A protein surface that mixes nonpolar and charged side chains poses a double problem. A binder must cover the nonpolar groups closely, and it must offer a partner to any charge or backbone group that it takes away from water. The DUF2283 domain-containing protein from the Microgenomates group presents such a surface, built from strands and loops, and the binder here is a nanobody (VHH) of 118 residues. All structures and effects on binding described below are predicted by a model, and none has been measured.

Target sequence: MARVKYRYDQEDDVLMVFLGKGKIDDAQQSGNIISHLSAKGELLLLEILNASKFLKETSEVFPKEVKQQALAS

Starting nanobody: EVQLVESGGGLVQAGGSLRLSCAASGSFSDSHILRWYRQAPGKQRELVASIANADNKIYVDSVKGRFTISRDNAENTLYLQMNSLKPEDTAVYYCWDLDLASGEPYYWGQGTQVTVSS

Backbone model:
């Protein structure tokens, strides 16, 4: 299974979920979520705005390492 | 490592316009997500606008219709045209760059002050 990478940025309270690499064809925002897609429709980057609030409410589904990184910074 | 340098900030009266520029030491390509953020004193840094390509622009609701993000890949420069400025737009504006071809690293600029007087 390919490893999903997570990055939390304390400066703007955004959780980035890196799913792939490459050229970006489309970017869409729905509420607090921004998604970036390749021309083939592959999800490359998913971003969750106001992530600290989101993680409190849904932290059971994310790795504890991500939660610690978001809270420690 | 990429260095980002913002310019074009300053003092302007409400209703006025400013154009911000962000020059990069590296090259921009179709794998780059480029953004402007802003941070007012005592507040969280917030997204203002994001551009993936000319047709994929995202704006926070409070600036829609007033601000335009654009990029010039040949000049390695990101722009923010700010029209109809309001005192609530007062903040330090930051350039931001993420290259999805290179993976996870992203870079912040040092910021440029925008002050809108009533």
């Amino acid at each position: 299974m390919a490893r999903v990478k997570y990055r939390y940025d304390q400066e703007d309270d955004v959780l980035m979920v890196f799913l792939g690499k490459g050229k970006i064809d489309d970017a869409q925002q729905s509420g607090n979520i921004i998604s970036h897609l390749s021309a083939k429709g592959e999800l490359l980057l998913l971003e969750i705005l106001n992530a600290s609030k989101f993680l409190k409410e849904t932290s059971e589904v994310f790795p504890k390492e991500v939660k610690q990184q978001a809270l420690a910074s | 490592e990429v260095q980002l340098v913002e310019s074009g900030g300053g003092l302007v009266q409400a209703g006025g316009s400013l154009r911000l520029s962000c020059a990069a030491s590296g090259s921009f390509s179709d794998s780059h997500i480029l953004r402007w953020y802003r941070q007012a004193p005592g507040k969280q840094r917030e997204l203002v606008a994001s551009i993936a390509n000319a047709d994929n622009k995202i704006y926070v609701d409070s600036v829609k219709g007033r601000f335009t993000i654009s990029r010039d890949n040949a000049e390695n420069t990101l722009y923010l045209q700010m029209n109809s400025l309001k005192p609530e737009d007062t903040a330090v504006y930051y350039c931001w760059d993420l290259d999805l071809a290179s993976g996870e690293p992203y870079y912040w600029g040092q910021g440029t002050q925008v002050t809108v007087s009533s």

Residues are numbered sequentially along each chain, without an antibody numbering scheme. Each variant is made from, and compared with, the working design, meaning the best one so far.

The first variant changes the nanobody's leucine 100 to phenylalanine, and it ranks worse. Leu100, in the CDR3 loop, lies against a nonpolar cluster formed by the target's Phe18, Ile24, Leu44 and Leu45. With phenylalanine the model finds no reliable placement for the binder, so new contacts cannot be read. The ring is just as welcome chemically, but may be too large and flat for the space.

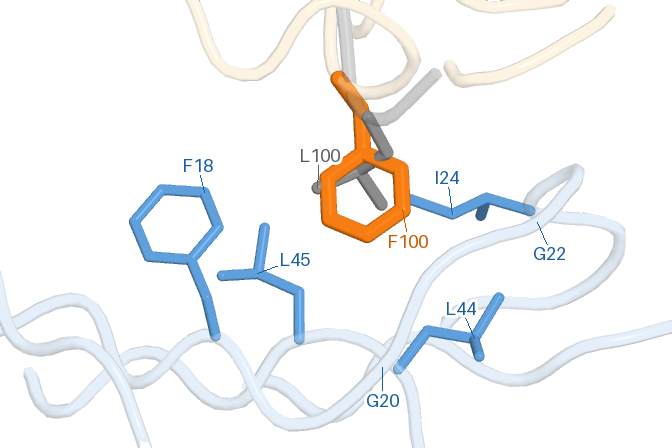
Leucine 100 to phenylalanine near target Phe18, Ile24, Leu44 and Leu45, with the old side chain gray, the new one orange and target residues blue. Throughout, dashed lines are the polar contacts of just the one model drawn; the text follows the consensus of the predictions, so the two can differ.

Changing leucine 100 to tyrosine also underperforms in silico, again leaving the complex uncertain. Tyrosine brings a similar ring to the same cluster, plus a hydroxyl that would need a hydrogen-bond partner. Since phenylalanine loses ground without that hydroxyl, the ring is the likelier common cause.

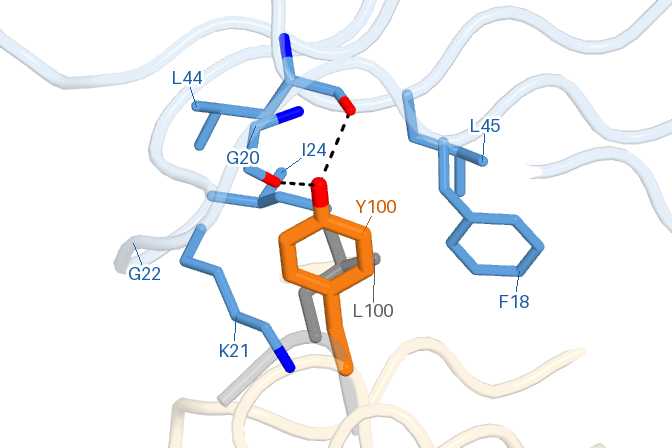
Leucine 100 to tyrosine, with target Phe18, Ile24, Leu44 and Leu45.

With arginine 35 to tyrosine, in CDR1, the modelled interaction gets much weaker. The binder's Arg35 forms a salt bridge with the target's Glu47, whereas the tyrosine variant has no dependable bound structure. A neutral ring cannot balance a carboxylate, which suggests that this charge pair helps fix the binder in place.

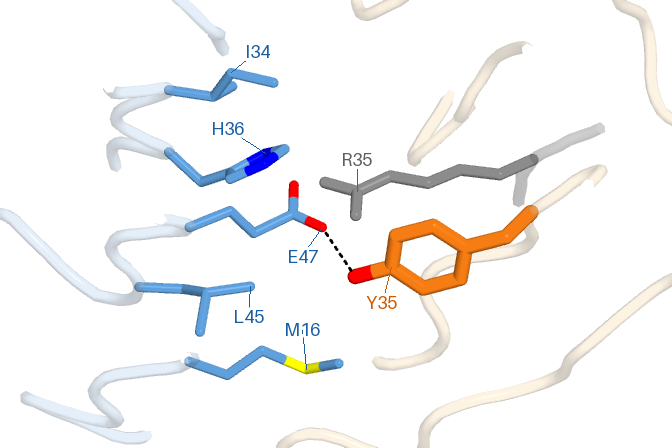
Arginine 35 to tyrosine, with target Glu47, His36 and Leu45.

Leucine 98 to valine is predicted to bind worse. This CDR3 leucine rests on the target's Phe18, and after the replacement the model cannot settle on an arrangement. Valine is one carbon shorter and branches nearer the backbone, so it may fall short of the ring.

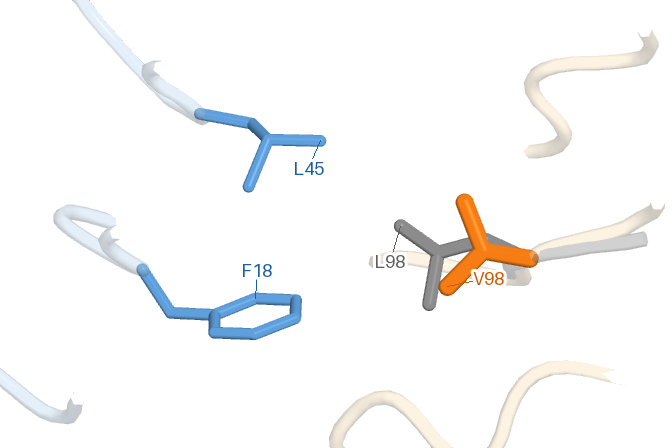
Leucine 98 to valine, with target Phe18 and Leu45.

Glutamate 104 to tyrosine, also in CDR3, outperforms the starting design in silico. Glu104 makes salt bridges with the target's Lys5 and Arg7 and touches Phe18. Tyr104 gives up the charge pairs but lies against Lys5, Phe18, Gly20 and Lys21, and it hydrogen bonds to the backbone of Gly20 and, through its own backbone, to Arg7. Elsewhere, the binder's Ser31 and Leu100 gain contact with target Gly22, the latter by a backbone hydrogen bond, while Tyr106 leaves target Asp9 and Arg45 stops packing on Asp12.

Lysine has a long hydrocarbon stem beneath its charge, and covering such stems with a ring is plausibly worth more here than salt bridges that compete with water. Tyr104 enters the working design.

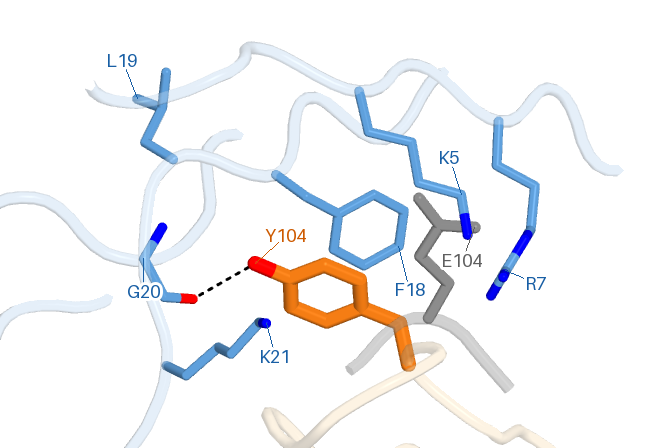
Glutamate 104 to tyrosine, with target Lys5, Arg7, Phe18, Gly20 and Lys21.

On this new background, leucine 100 to phenylalanine ranks far worse, with no trustworthy structure. Leu100 now combines its nonpolar packing with the backbone bond to target Gly22, and a ring that displaces the loop could upset both.

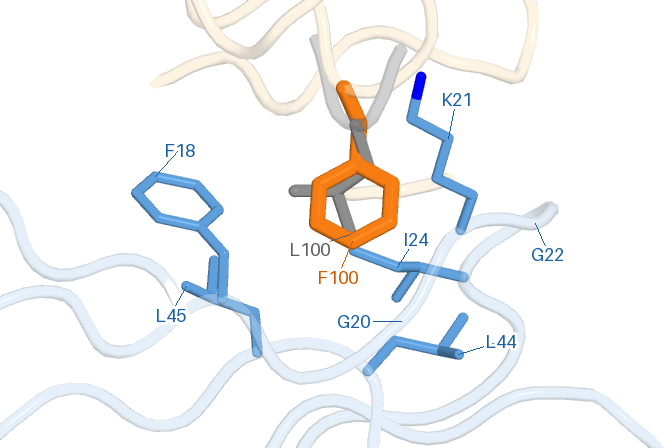
Leucine 100 to phenylalanine, with target Phe18, Gly22, Ile24, Leu44 and Leu45.

A variant pairing asparagine 53 to serine with leucine 100 to phenylalanine is much less likely to bind, by the model. Asn53, in CDR2, hydrogen bonds to the backbone of the target's Ile24 and Asp25, which a shorter serine might not reach. The binder's position is unresolved, however, and phenylalanine alone already costs heavily, so the effect of serine is unknown.

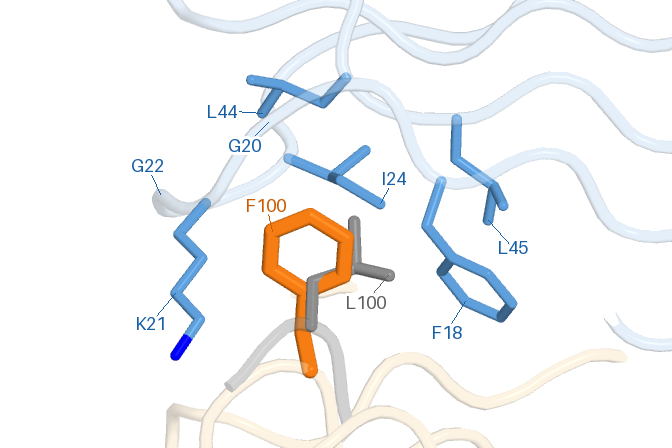
Leucine 100 to phenylalanine in the double variant, with target Phe18, Ile24, Leu44 and Leu45.

Serine 31 to glutamate underperforms by a wide margin in silico. The small Ser31 of CDR1 sits against the target's Gly22, and glutamate yields no convincing complex. Because glycine has no side chain, this is a close approach to the target's backbone, probably with little room for a long, charged group.

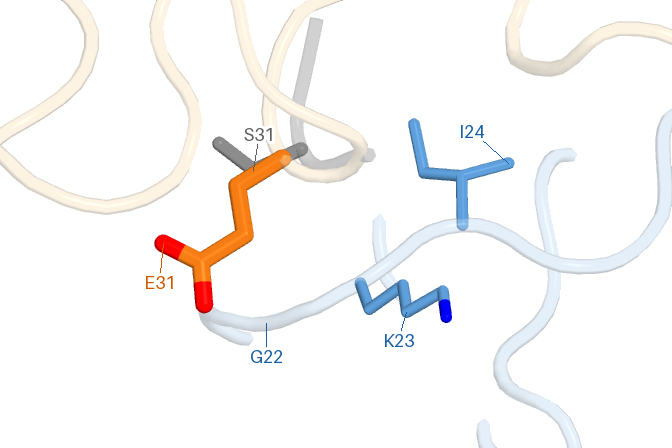
Serine 31 to glutamate, with target Gly22, Lys23 and Ile24.

When CDR2 carries alanine 52 to proline, the modelled interaction gets weaker. Ala52 touches the target's Ile24, whereas Pro52 meets Ala27 and His36 instead. The binder's Asp30 gains a salt bridge to target Lys23, and its Trp108 loses a hydrogen bond to Asp9. Leaving Ile24 may be the cost, or proline's rigid ring may distort the loop.

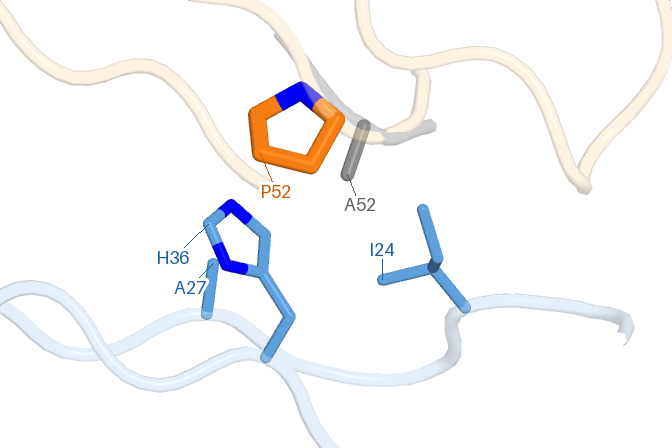
Alanine 52 to proline, with target Ile24, Ala27 and His36.

Serine 31 to arginine is predicted to bind far worse. Where serine fits against target Gly22, arginine leaves the model unsure of the whole arrangement. Both charge signs have now fared poorly at this position, pointing to size, or to the cost of burying any charge.

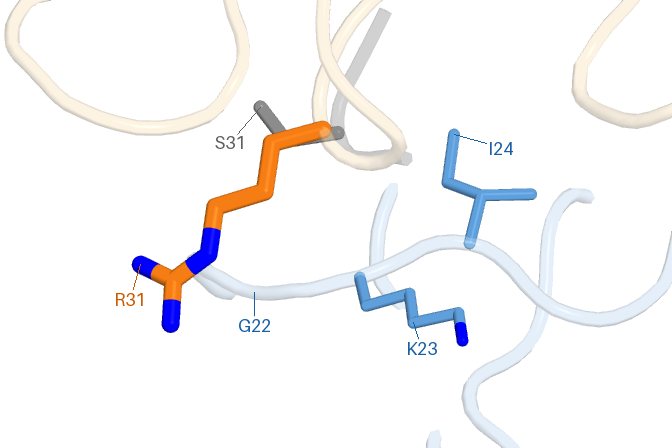
Serine 31 to arginine, with target Gly22, Lys23 and Ile24.

Isoleucine 33 to leucine, in CDR1, ranks far worse. Both isomers pack against the target's Ile24 and His36, and the only noted loss is the hydrogen bond from binder Asn53 to the backbone of Asp25. These contacts hardly explain so large a drop. Isoleucine's branch next to the backbone may give a fit or loop shape that leucine cannot copy.

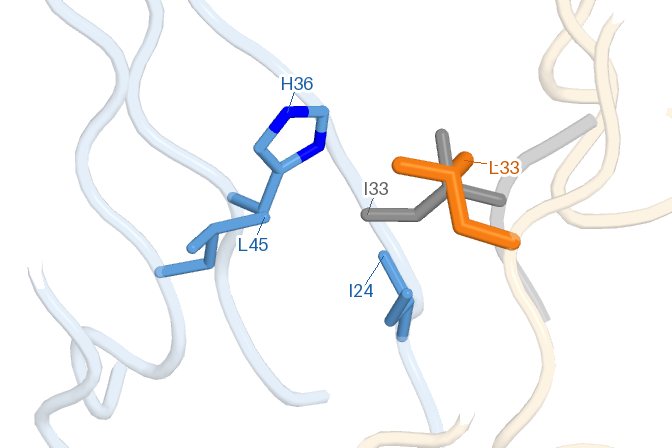
Isoleucine 33 to leucine, with target Ile24, His36 and Leu45.

Combining serine 31 to alanine with isoleucine 33 to leucine likewise makes the modelled interaction much weaker. Ala31 only grazes the target's Gly22 and Lys23, while Leu33 keeps Ile24 and His36. The binder's Trp96 and Tyr106 gain packing on Met16 and Asp9 respectively, but Leu100 comes away from Leu44 and Leu45, suggesting a shifted fit. Leu33 is a large setback alone, so alanine cannot be judged separately.

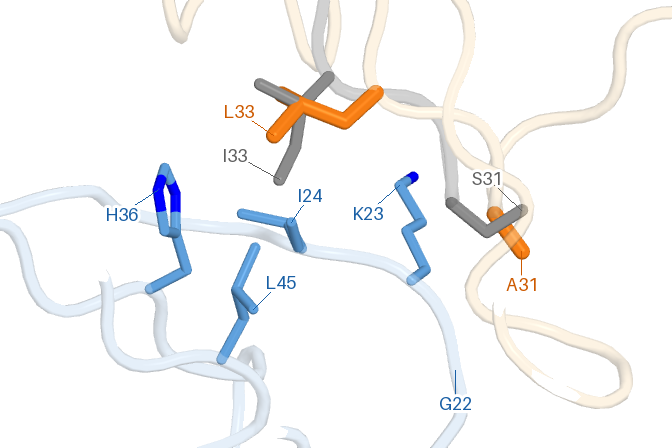
Serine 31 to alanine and isoleucine 33 to leucine, with target Gly22, Lys23, Ile24 and His36.

Tyrosine 106 to glutamate is more likely to bind, by the model. In the working design this CDR3 tyrosine merely leans on the target's Arg7, and glutamate turns the contact into a salt bridge. The gain comes despite the like charge of target Asp9 nearby, and despite lost hydrogen bonds from framework Tyr37, Gln44 and Trp108 to target Asp12, Gln10 and Asp9. A reasonable inference is that Arg7 benefits from regaining the acidic partner it lost at position 104. Glu106 joins Tyr104 in the working design.

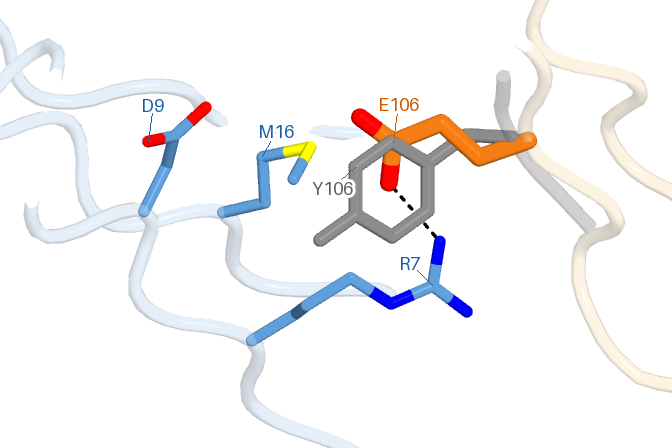
Tyrosine 106 to glutamate, with target Arg7, Asp9 and Met16.

Aspartate 30 to glutamate, in CDR1, ranks about the same. Both residues pack on the target's Lys23 and make a backbone-to-backbone hydrogen bond with Ile24, and the longer glutamate adds a salt bridge to Lys23. That pair may gain little over the hydration it replaces. The working design keeps Asp30.

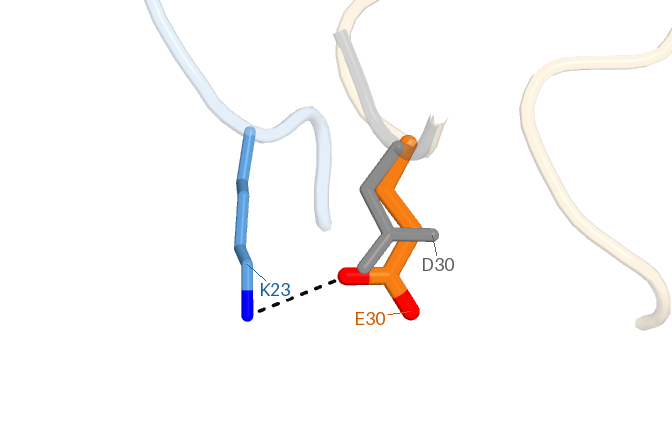
Aspartate 30 to glutamate, with target Lys23.

Serine 31 to glutamate, made now with Glu106 present, underperforms in silico. This time the complex is interpretable: Glu31 extends serine's contact with target Gly22 to Lys23, but forms no salt bridge. The binder's Asn56 trades its hydrogen bond to Asp26 for bonds to the backbone of Asp25 and Ala27, and Tyr104 stops packing on Gly20. The larger residue seems to fit only by nudging its surroundings, with its charge unpaired.

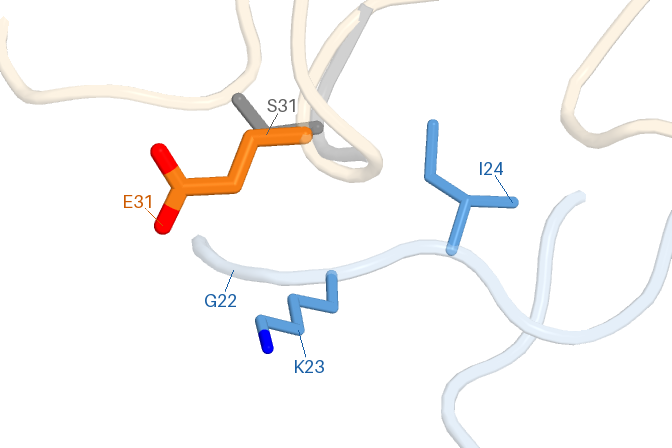
Serine 31 to glutamate, with target Gly22, Lys23 and Ile24.

Leucine 100 to phenylalanine is predicted to bind far worse on this background too. Leucine's seat in the target's nonpolar cluster again gives way to an undetermined complex. The same direction of effect in different backgrounds argues for a local limit on shape.

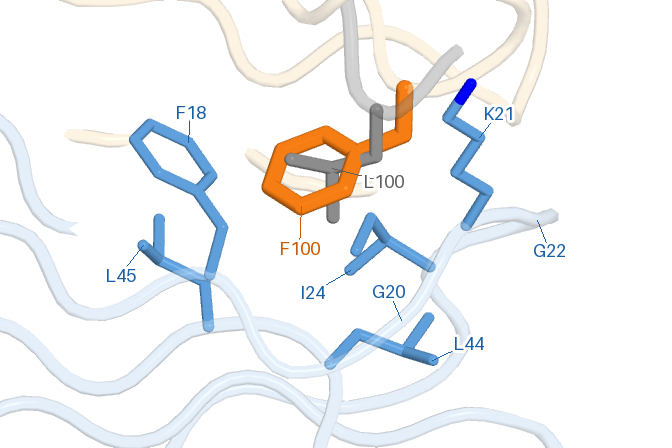
Leucine 100 to phenylalanine, with target Phe18, Ile24, Leu44 and Leu45.

Aspartate 30 to glutamate together with leucine 100 to isoleucine ranks worse. Glu30 again bridges to the target's Lys23. Ile100 keeps Ile24, Leu45 and the backbone bond to Gly22 and picks up Lys21, but loses Phe18 and Leu44. The binder's Arg45 and Tyr104 also lose packing on Glu11 and Gly20. Since Glu30 alone makes little difference, isoleucine is the probable cause: it has leucine's volume but apparently covers the cluster less completely.

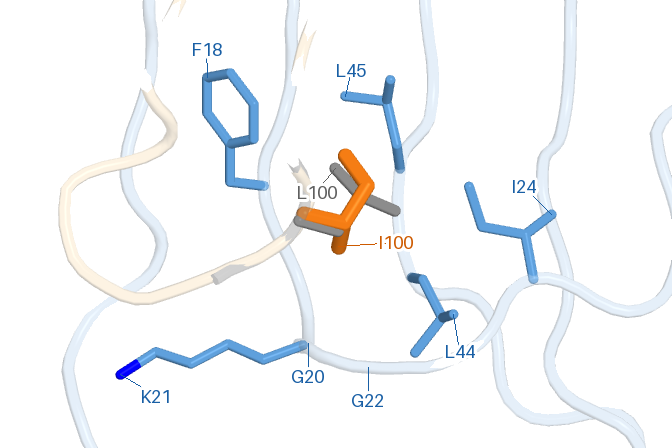
Leucine 100 to isoleucine in the double variant, with target Phe18, Lys21, Ile24, Leu44 and Leu45.

With asparagine 56 to serine and serine 102 to glycine, the modelled interaction gets stronger. In CDR2, Ser56 retains asparagine's packing and hydrogen bond with the target's Asp26 and adds a bond to the backbone of Asp25. In CDR3, Ser102 only brushes target Lys21, whereas Gly102 hydrogen bonds to it through the backbone. Tyr104 gives up packing on Gly20. Smaller residues may let both loops settle closer, but neither replacement is tested alone, so the credit cannot be divided. Both are carried forward.

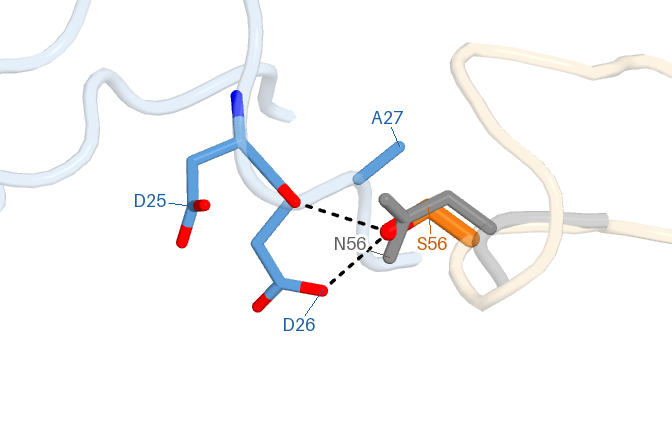
Asparagine 56 to serine in the double variant, with target Asp25, Asp26 and Ala27.

This last variant is the best overall. It differs from the start by Ser56, Gly102, Tyr104 and Glu106, is predicted to bind far better, and has a confidently modelled interface.

Final nanobody: EVQLVESGGGLVQAGGSLRLSCAASGSFSDSHILRWYRQAPGKQRELVASIANADSKIYVDSVKGRFTISRDNAENTLYLQMNSLKPEDTAVYYCWDLDLAGGYPEYWGQGTQVTVSS

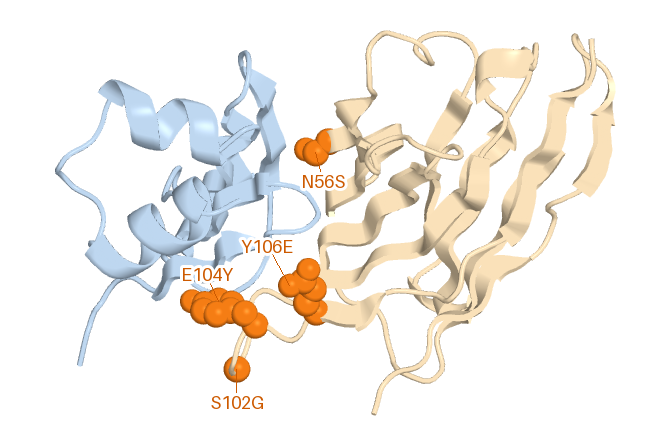
The final complex, with the target pale blue, the binder pale orange and the side chains that differ from the start as orange spheres.

For this target, the predictions favor a closely fitted aliphatic core: binder Leu100 on the cluster of Phe18, Ile24, Leu44 and Leu45, Leu98 on Phe18, and Ile33 on Ile24 and His36. They favor a tyrosine at binder position 104, lying across Lys5, Phe18 and Lys21, and charge pairs from binder Arg35 to Glu47 and Glu106 to Arg7. Framework Arg45 also pairs with the target's Glu11 and Asp12, though no variant tests it. Along the target's stretch from Lys21 to Asp26, the preferred binder residues are compact ones, namely Ser31, Ala52 and the pair Ser56 and Gly102, with Asn53 and either acid at position 30 bonding to the target's backbone.

The predictions weigh against aromatic rings at binder position 100, a shorter side chain at 98, long charged residues at 31, proline at 52 and loss of the arginine at 35. Even exchanging leucine and isoleucine is disfavored in the core, where shape appears to matter as much as nonpolar character.